# Side-chain replacements in a nanobody against CusF

The target was the probable cation efflux system protein CusF from Bordetella petrii.

Target sequence: MSQSSNSDSTAQSAEGTGAIDALDTQSGTVKLSHGPIKSLNWPAMTMSFPVAEKKLLQGLKVGDKVKFSLRNGSSSPVITKITPTQ

Starting nanobody, numbered sequentially along the chain: EVQLVESGGGLVQTGGSLRLSCTASGSDADLKDMGWYRQVPGTQYELVAGIFNYVTTMYEDSVKGRFTISRDNAKNTLYLQMNSLKPEDTGMYYCAGRRPGNLPLSWGQGTQVTVSS

Structure prediction before any mutation:
Amino acid sequence: MSQSSNSDSTAQSAEGTGAIDALDTQSGTVKLSHGPIKSLNWPAMTMSFPVAEKKLLQGLKVGDKVKFSLRNGSSSPVITKITPTQ
Amino acid sequence: EVQLVESGGGLVQTGGSLRLSCTASGSDADLKDMGWYRQVPGTQYELVAGIFNYVTTMYEDSVKGRFTISRDNAKNTLYLQMNSLKPEDTGMYYCAGRRPGNLPLSWGQGTQVTVSS
Repeated sequence: MSQSSNSDSTAQSAEGTGAIDALDTQSGTVKLSHGPIKSLNWPAMTMSFPVAEKKLLQGLKVGDKVKFSLRNGSSSPVITKITPTQ
Repeated sequence: EVQLVESGGGLVQTGGSLRLSCTASGSDADLKDMGWYRQVPGTQYELVAGIFNYVTTMYEDSVKGRFTISRDNAKNTLYLQMNSLKPEDTGMYYCAGRRPGNLPLSWGQGTQVTVSS
């Protein structure tokens, strides 16, 4: 049978929005000032994230507003998708 | 569930040092990732320093060389040694962490750090 809610305490992935504060295409990281992600109990905050593939950063620049996806990684949360929203 | 309690904040002059502590307790106190976050009034929270996957350290660029994060797994305690403090380091400092295989963060209540010129 179906179950409706298993998202509260064990989330493995999420989506968010934010603005790019810094890019390091050589190391494959992006610093984001992102809005709250309530399902993760994350407030609006500025944090650097590794990306799953460096090519995800191609065409992005500081100041871009973006939508992004995260998943749990072996070390830290990892961006798996990041695209401009404007 | 996990409870995080910070201590060690205070008022210090520019150039001074403080050591923050954060003790985890409760049935789910095995935290894979732990970090110190700060909020300067009127700004967003920012990750100051973190230990990910129990061992991998990360520092915000402006604190590299001045702050050292460490953890004592036997005491379930995270530390932040803050040296060469500047007025720009003033803010509320929060400990946060998460369990293995999980993205959500658990947060402490915060401890105030004030650096006077």

All structures and binding outcomes here were computed, and none was checked by experiment.

1. With K to A at position 32 and R to I at position 98 engineered into the binder, the target was predicted to find it a far looser partner. In the starting template, K32 in CDR1 hydrogen-bonded to the backbone of target S75, and R98 in CDR3 rested against target P77. The variant could not be placed reliably, and neither replacement could be blamed alone.

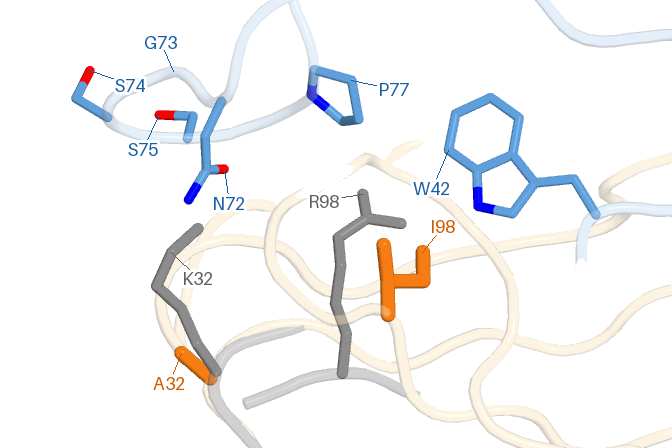
K to A at 32 and R to I at 98, laid onto the earlier pose near target S75 and P77, with old side chains gray, new ones orange and target residues blue. Throughout, dashed lines are the polar contacts of just the one model drawn; a bond that most other predictions lack is treated as absent in the text.

2. With G to N at position 101 and L to I at position 105 included, the binder was expected to underperform the template. The backbone of G101 had bonded to target Q12, while L105 had made backbone hydrogen bonds to target L40 and N41 and leaned on W42. No dependable pose emerged. Either losing glycine's flexibility or adding a branch near the backbone may have strained CDR3.

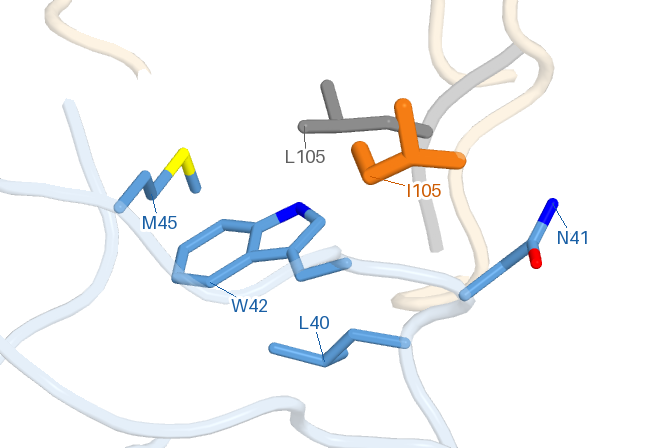
L to I at 105, beside target L40, N41 and W42.

3. Next came F to Y at position 52 and N to Y at position 102, which together helped predicted binding. In CDR2, F52 had lain against target M47 and S76, whereas Y52 met S75 and S76, a polar patch that plausibly suited its hydroxyl. Binder residue 102 only skimmed the target before and after. Their contributions could not be separated, and both replacements entered the template.

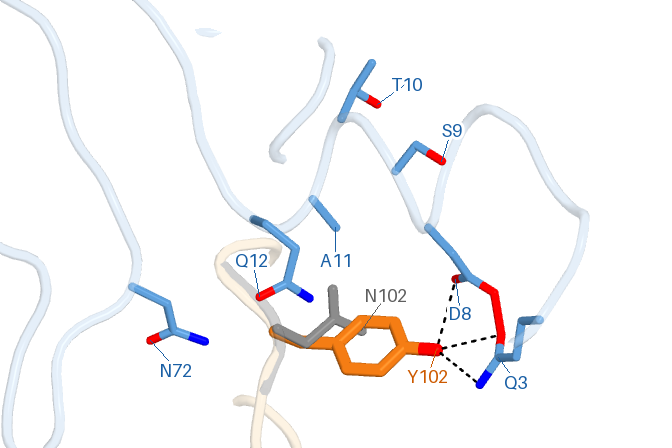
N to Y at 102, near target Q3, D8, A11 and N72.

4. R to Y at position 98, together with G to Q at position 101, seemed to hurt modelled binding badly. R98 had contacted target P77, and the G101 backbone had bonded to target Q12 and N72. Without a trustworthy pose for the variant, there were no new contacts to explain the loss.

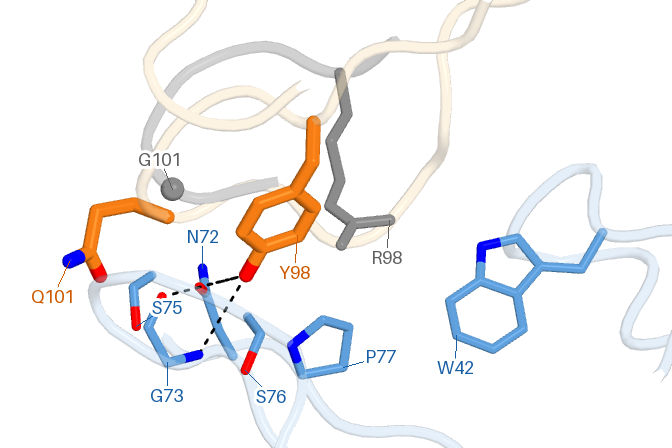
R to Y at 98 and G to Q at 101, near target W42, N72 and P77.

5. As for R to M at position 98, predicted binding suffered greatly. This isolated the arginine that lay against target P77, and the variant had no reliable placement. Methionine offered a long, flexible chain too, so arginine's charged, hydrogen-bonding tip may have mattered in a way the proline contact did not reveal.

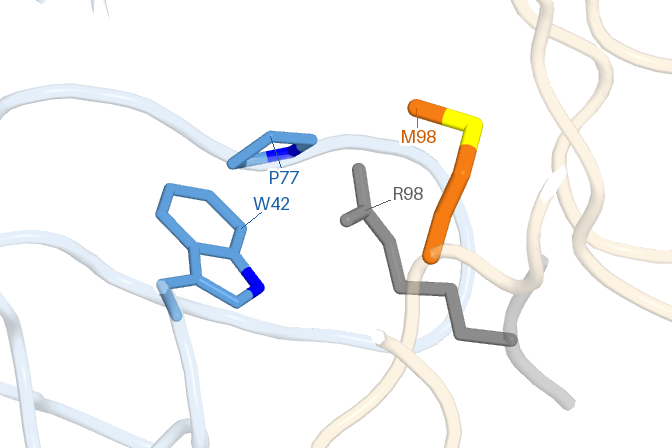
R to M at 98, beside target W42 and P77.

6. Given Y to L at position 52, the binder became a looser predicted partner. Tyrosine had sat firmly against target S75 and S76, but leucine only grazed them. A shorter, purely nonpolar side chain apparently covered this serine loop less well than the broad ring.

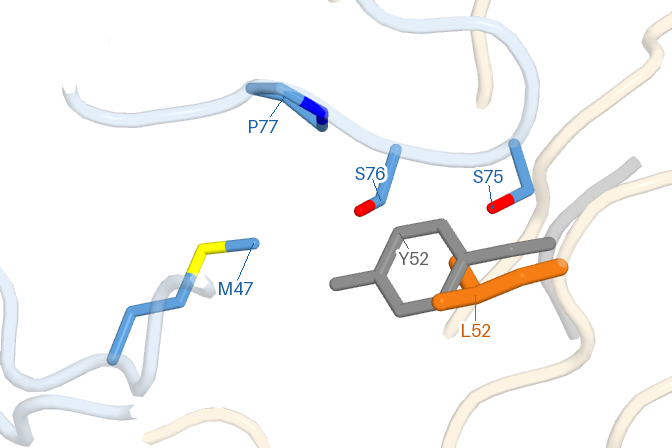
Y to L at 52, facing target S75 and S76.

7. Carrying Y to S at position 52 and L to I at position 103, the binder was expected to fall far behind the template. S52 scarcely reached target S75. I103 stayed among target L40, R71, N72 and P77, but lacked leucine's contact with S13 and its backbone bonds to A11 and W42. Binder L47 also lost its hold on target T46 and M47, suggesting that the disturbance spread to the framework.

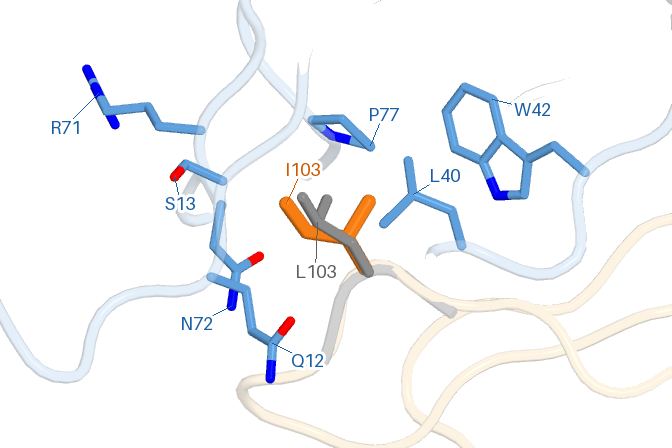
L to I at 103, among target S13, L40, W42, R71 and P77.

8. The next pair was K to Q at position 32 and Y to S at position 52. It hurt predicted binding. Q32 bonded to the backbone of target S74 instead of S75, while S52 gave up the ring's packing and kept only a faint touch on target S75. Binder Q44 also lost its hydrogen bond to target T46. The missing ring was a plausible cause, though it was not isolated.

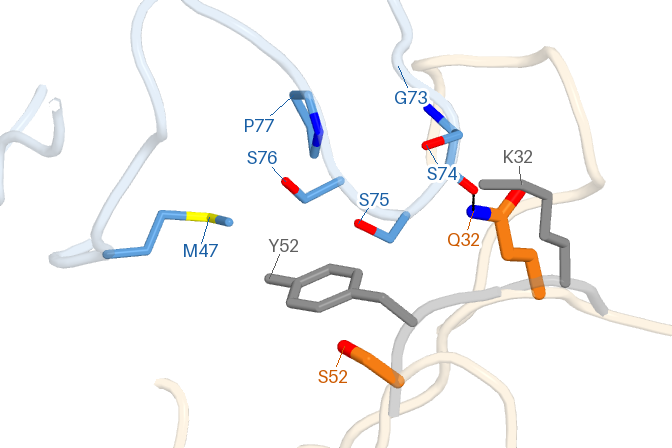
K to Q at 32 and Y to S at 52, near target S74, S75 and S76.

9. Y to K at position 52 appeared to weaken computed binding. Lysine kept the contact with target S76 but not S75, and binder L47 came away from target M47. Length and polarity seemed a poor substitute for a flat aromatic surface.

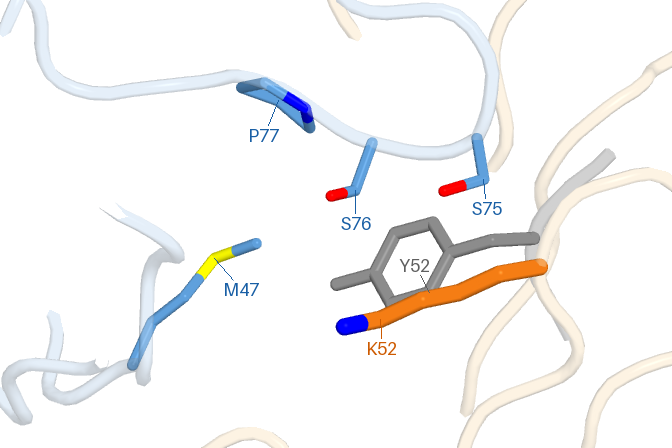
Y to K at 52, beside target M47, S75 and S76.

10. On the matter of M to Q at position 58 and P to R at position 104, predicted binding improved. M58 had made no lasting contact, whereas Q58 brushed target S48. R104 kept proline's contact with target L40 but not with A11. These small shifts did not explain the gain, although the new side chains could donate hydrogen bonds where the old ones could not. Both were carried forward.

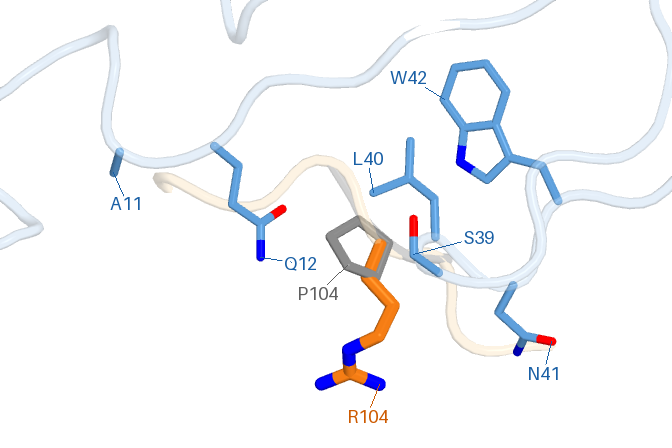
P to R at 104, near target A11, S39 and L40.

11. With Y to S at position 52 and Y to L at position 102 built in, the target was predicted to find the binder a looser partner. Residue 52 let go of target S75 and S76. L102 settled against target S9, where tyrosine had merely skimmed N72, and binder K32 gained a bond to the backbone of target S74. These additions apparently did not make up for the ring at 52.

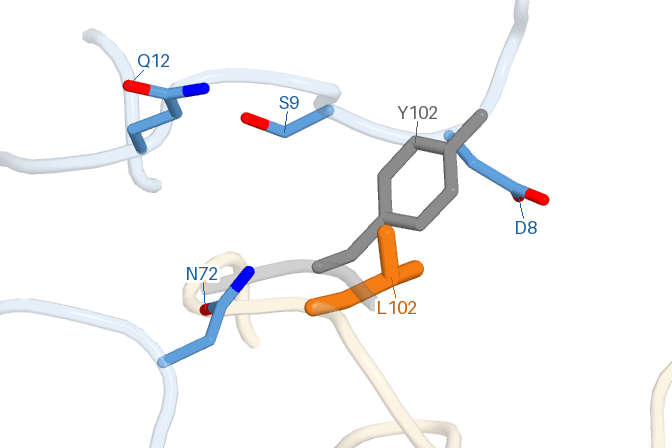
Y to L at 102, near target D8, S9 and N72.

12. With Y to F at position 52 and Y to S at position 102, the binder was expected to track the template closely. F52 lay against target M47, S76 and P77 rather than S75 and S76. S102 lightly touched target A11 and N72, and binder L103 regained a backbone bond to target A11 that the template had lost. The replacements may have been neutral or may have offset each other, and neither was kept.

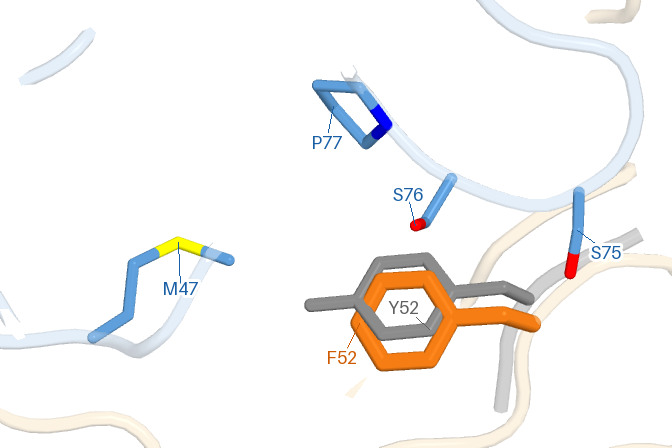
Y to F at 52, beside target M47, S76 and P77.

13. Then came T to V at position 56 and L to G at position 103, which severely hurt predicted binding. Residue 56 lost only a glancing contact with target S75. L103 had nestled among target S13, L40, R71, N72 and P77, and glycine gave up that packing along with the backbone bond to target W42. Binder R98 also left target P77. New contacts from binder Y52 to target P77 and binder R104 to target K38 did not compensate, and the emptied pocket was the likelier cause.

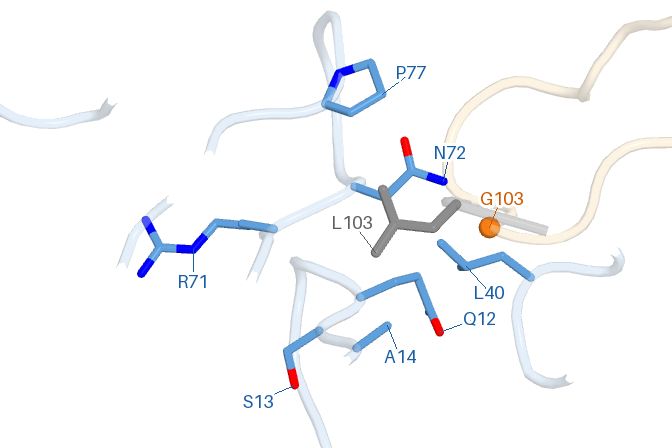
L to G at 103, among target S13, L40, R71, N72 and P77.

14. Y to L at position 52, now made in the template containing Q58 and R104, seemed to hurt modelled binding. As in variant 6, close packing against target S75 and S76 dwindled to a light touch. The same result in a different background strengthened the case for an aromatic ring here.

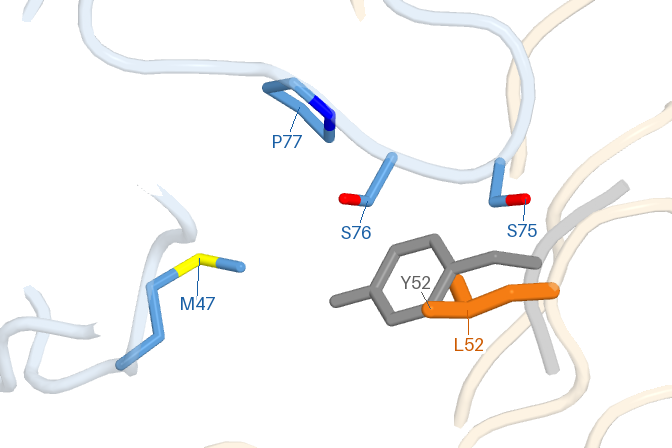
Y to L at 52, near target M47, S75, S76 and P77.

15. As for Y to T at position 102, predicted binding improved, and threonine joined the template. Tyrosine had grazed target N72, and threonine did little more at A11 and N72, but neighbouring binder L103 recovered its backbone bond to target A11. A small polar residue may have let the loop seat better. That bond had also returned in variant 12 without a net gain, although position 52 had changed there too.

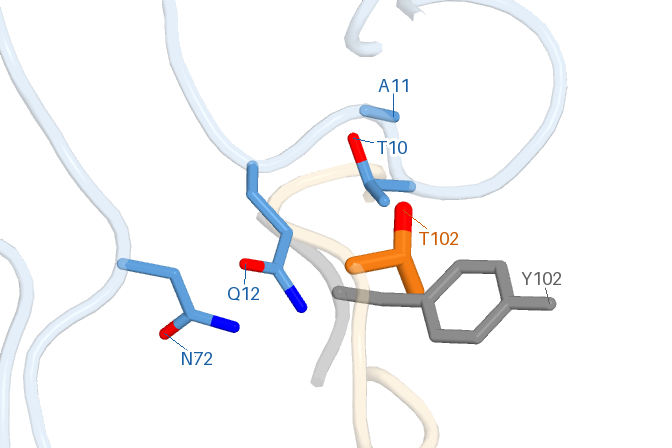
Y to T at 102, beside target A11 and N72.

16. Once L to V at position 103 and S to V at position 106 were introduced, the binder was a much looser predicted partner. V103 preserved the backbone bonds to target A11 and W42 and reached L70, but lost target Q12, S13 and R71. Binder residue 106 had no stable contact in either form. An underfilled pocket seemed likely, though an indirect effect from 106 remained possible.

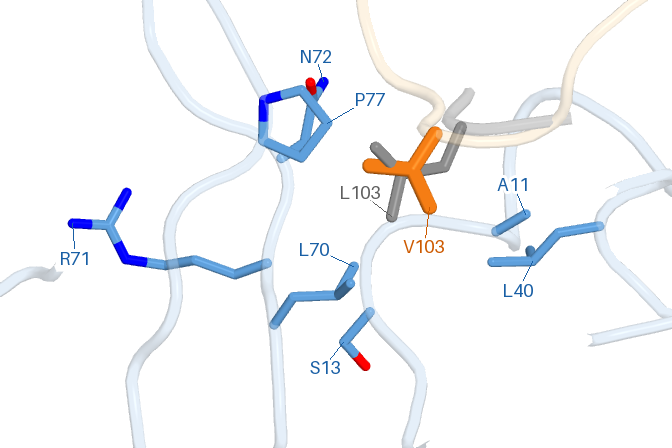
L to V at 103, among target S13, L40, L70 and R71.

17. Bearing Y to F at position 52 and L to F at position 103, the binder was expected to trail the template by a wide margin. F52 traded target S75 and P77 for M47. F103 added packing with target A14, W42 and L70, but lost Q12 and the backbone bond to A11. Binder Q44 also lost its bond to target H34. The larger ring at 103 may have pushed the binder out of register despite its extra packing.

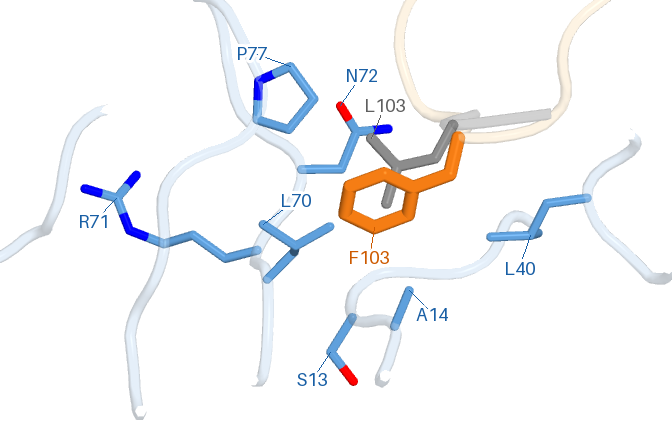
L to F at 103, among target A14, L40, L70 and P77.

18. The next variant combined Y to F at position 52 with T to N at position 102. This hurt predicted binding. F52 retained target S76 but not S75 or P77. N102 engaged more than threonine had, meeting target T10 and bonding to the A11 backbone. Binder G101 gained a bond to target N72, and binder L103 added packing with target A11 and L70. A busier CDR3 thus did not ensure a gain, and the contacts left unclear which replacement was responsible.

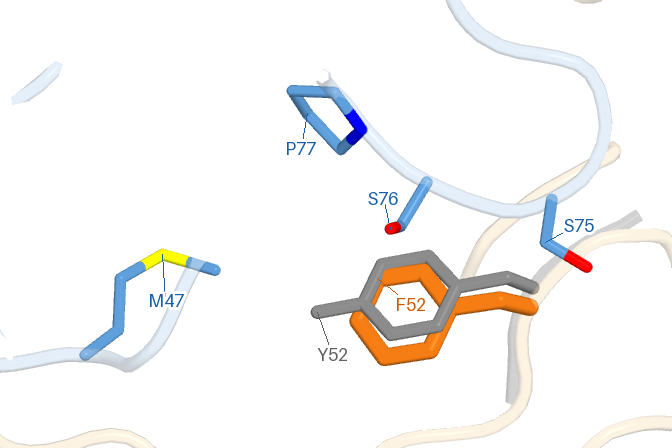
Y to F at 52, facing target S75, S76 and P77.

19. In the case of N to S at position 53 and R to L at position 98, computed binding suffered. N53 had rested on target S74 and S75, whereas S53 bonded to the S74 backbone. L98 kept the contact with target P77, and binder L103 gained target L70. Reduced packing at 53 or the loss of arginine's charged tip could have been responsible, the latter in keeping with variant 5.

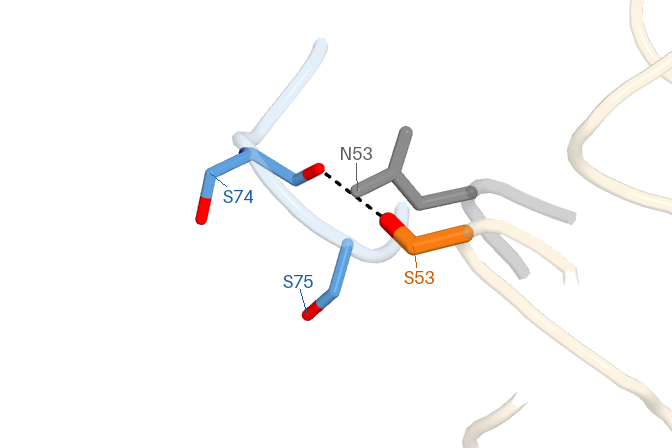
N to S at 53, beside target S74 and S75.

The best design overall was variant 15, predicted to bind far better than the start. It carried F to Y at position 52, M to Q at position 58, N to T at position 102 and P to R at position 104. In its confidently modelled interface, Q58 and R104 hydrogen-bonded to the backbones of target S48 and S39, respectively.

Final sequence: EVQLVESGGGLVQTGGSLRLSCTASGSDADLKDMGWYRQVPGTQYELVAGIYNYVTTQYEDSVKGRFTISRDNAKNTLYLQMNSLKPEDTGMYYCAGRRPGTLRLSWGQGTQVTVSS

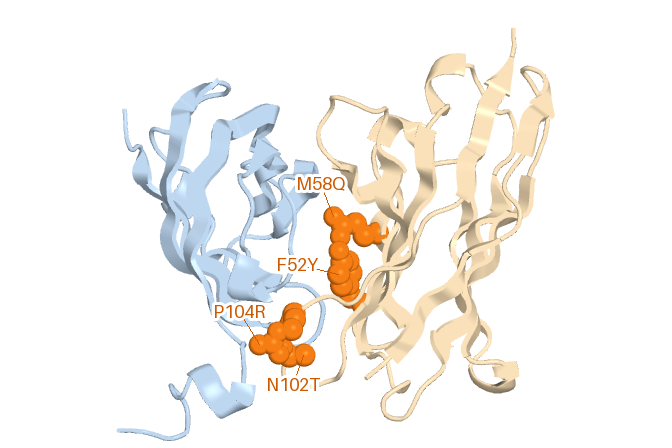
The whole final complex, with the target pale blue, the binder pale orange and the side chains that differ from the start as orange spheres.

The predictions favored a binder that followed the target's exposed backbone. Binder framework residues Y37, Q44, Y45, L47 and W107 lined the target stretch from N41 to M47, and binder E60 formed a salt bridge with target K31. None was replaced, so their importance was inferred from contacts alone.

In CDR3, the predictions favored leucine at 103 to fill the pocket around target L40, R71 and P77. Every variant with a smaller, larger or differently branched residue there fared far worse, although each also had another replacement. They also favored arginine at 98, a small threonine over tyrosine at 102 and, on evidence from paired changes only, retaining G101 and L105.

Against the target's S74 to P77 segment, the predictions favored an aromatic residue at binder position 52, with tyrosine best supported, alongside K32 and N53. Polar Q58 and R104 helped as a pair. The changes to avoid were removing the ring at 52, substituting a hydrophobic residue for R98, and reshaping L103, even when a new side chain touched more of the target.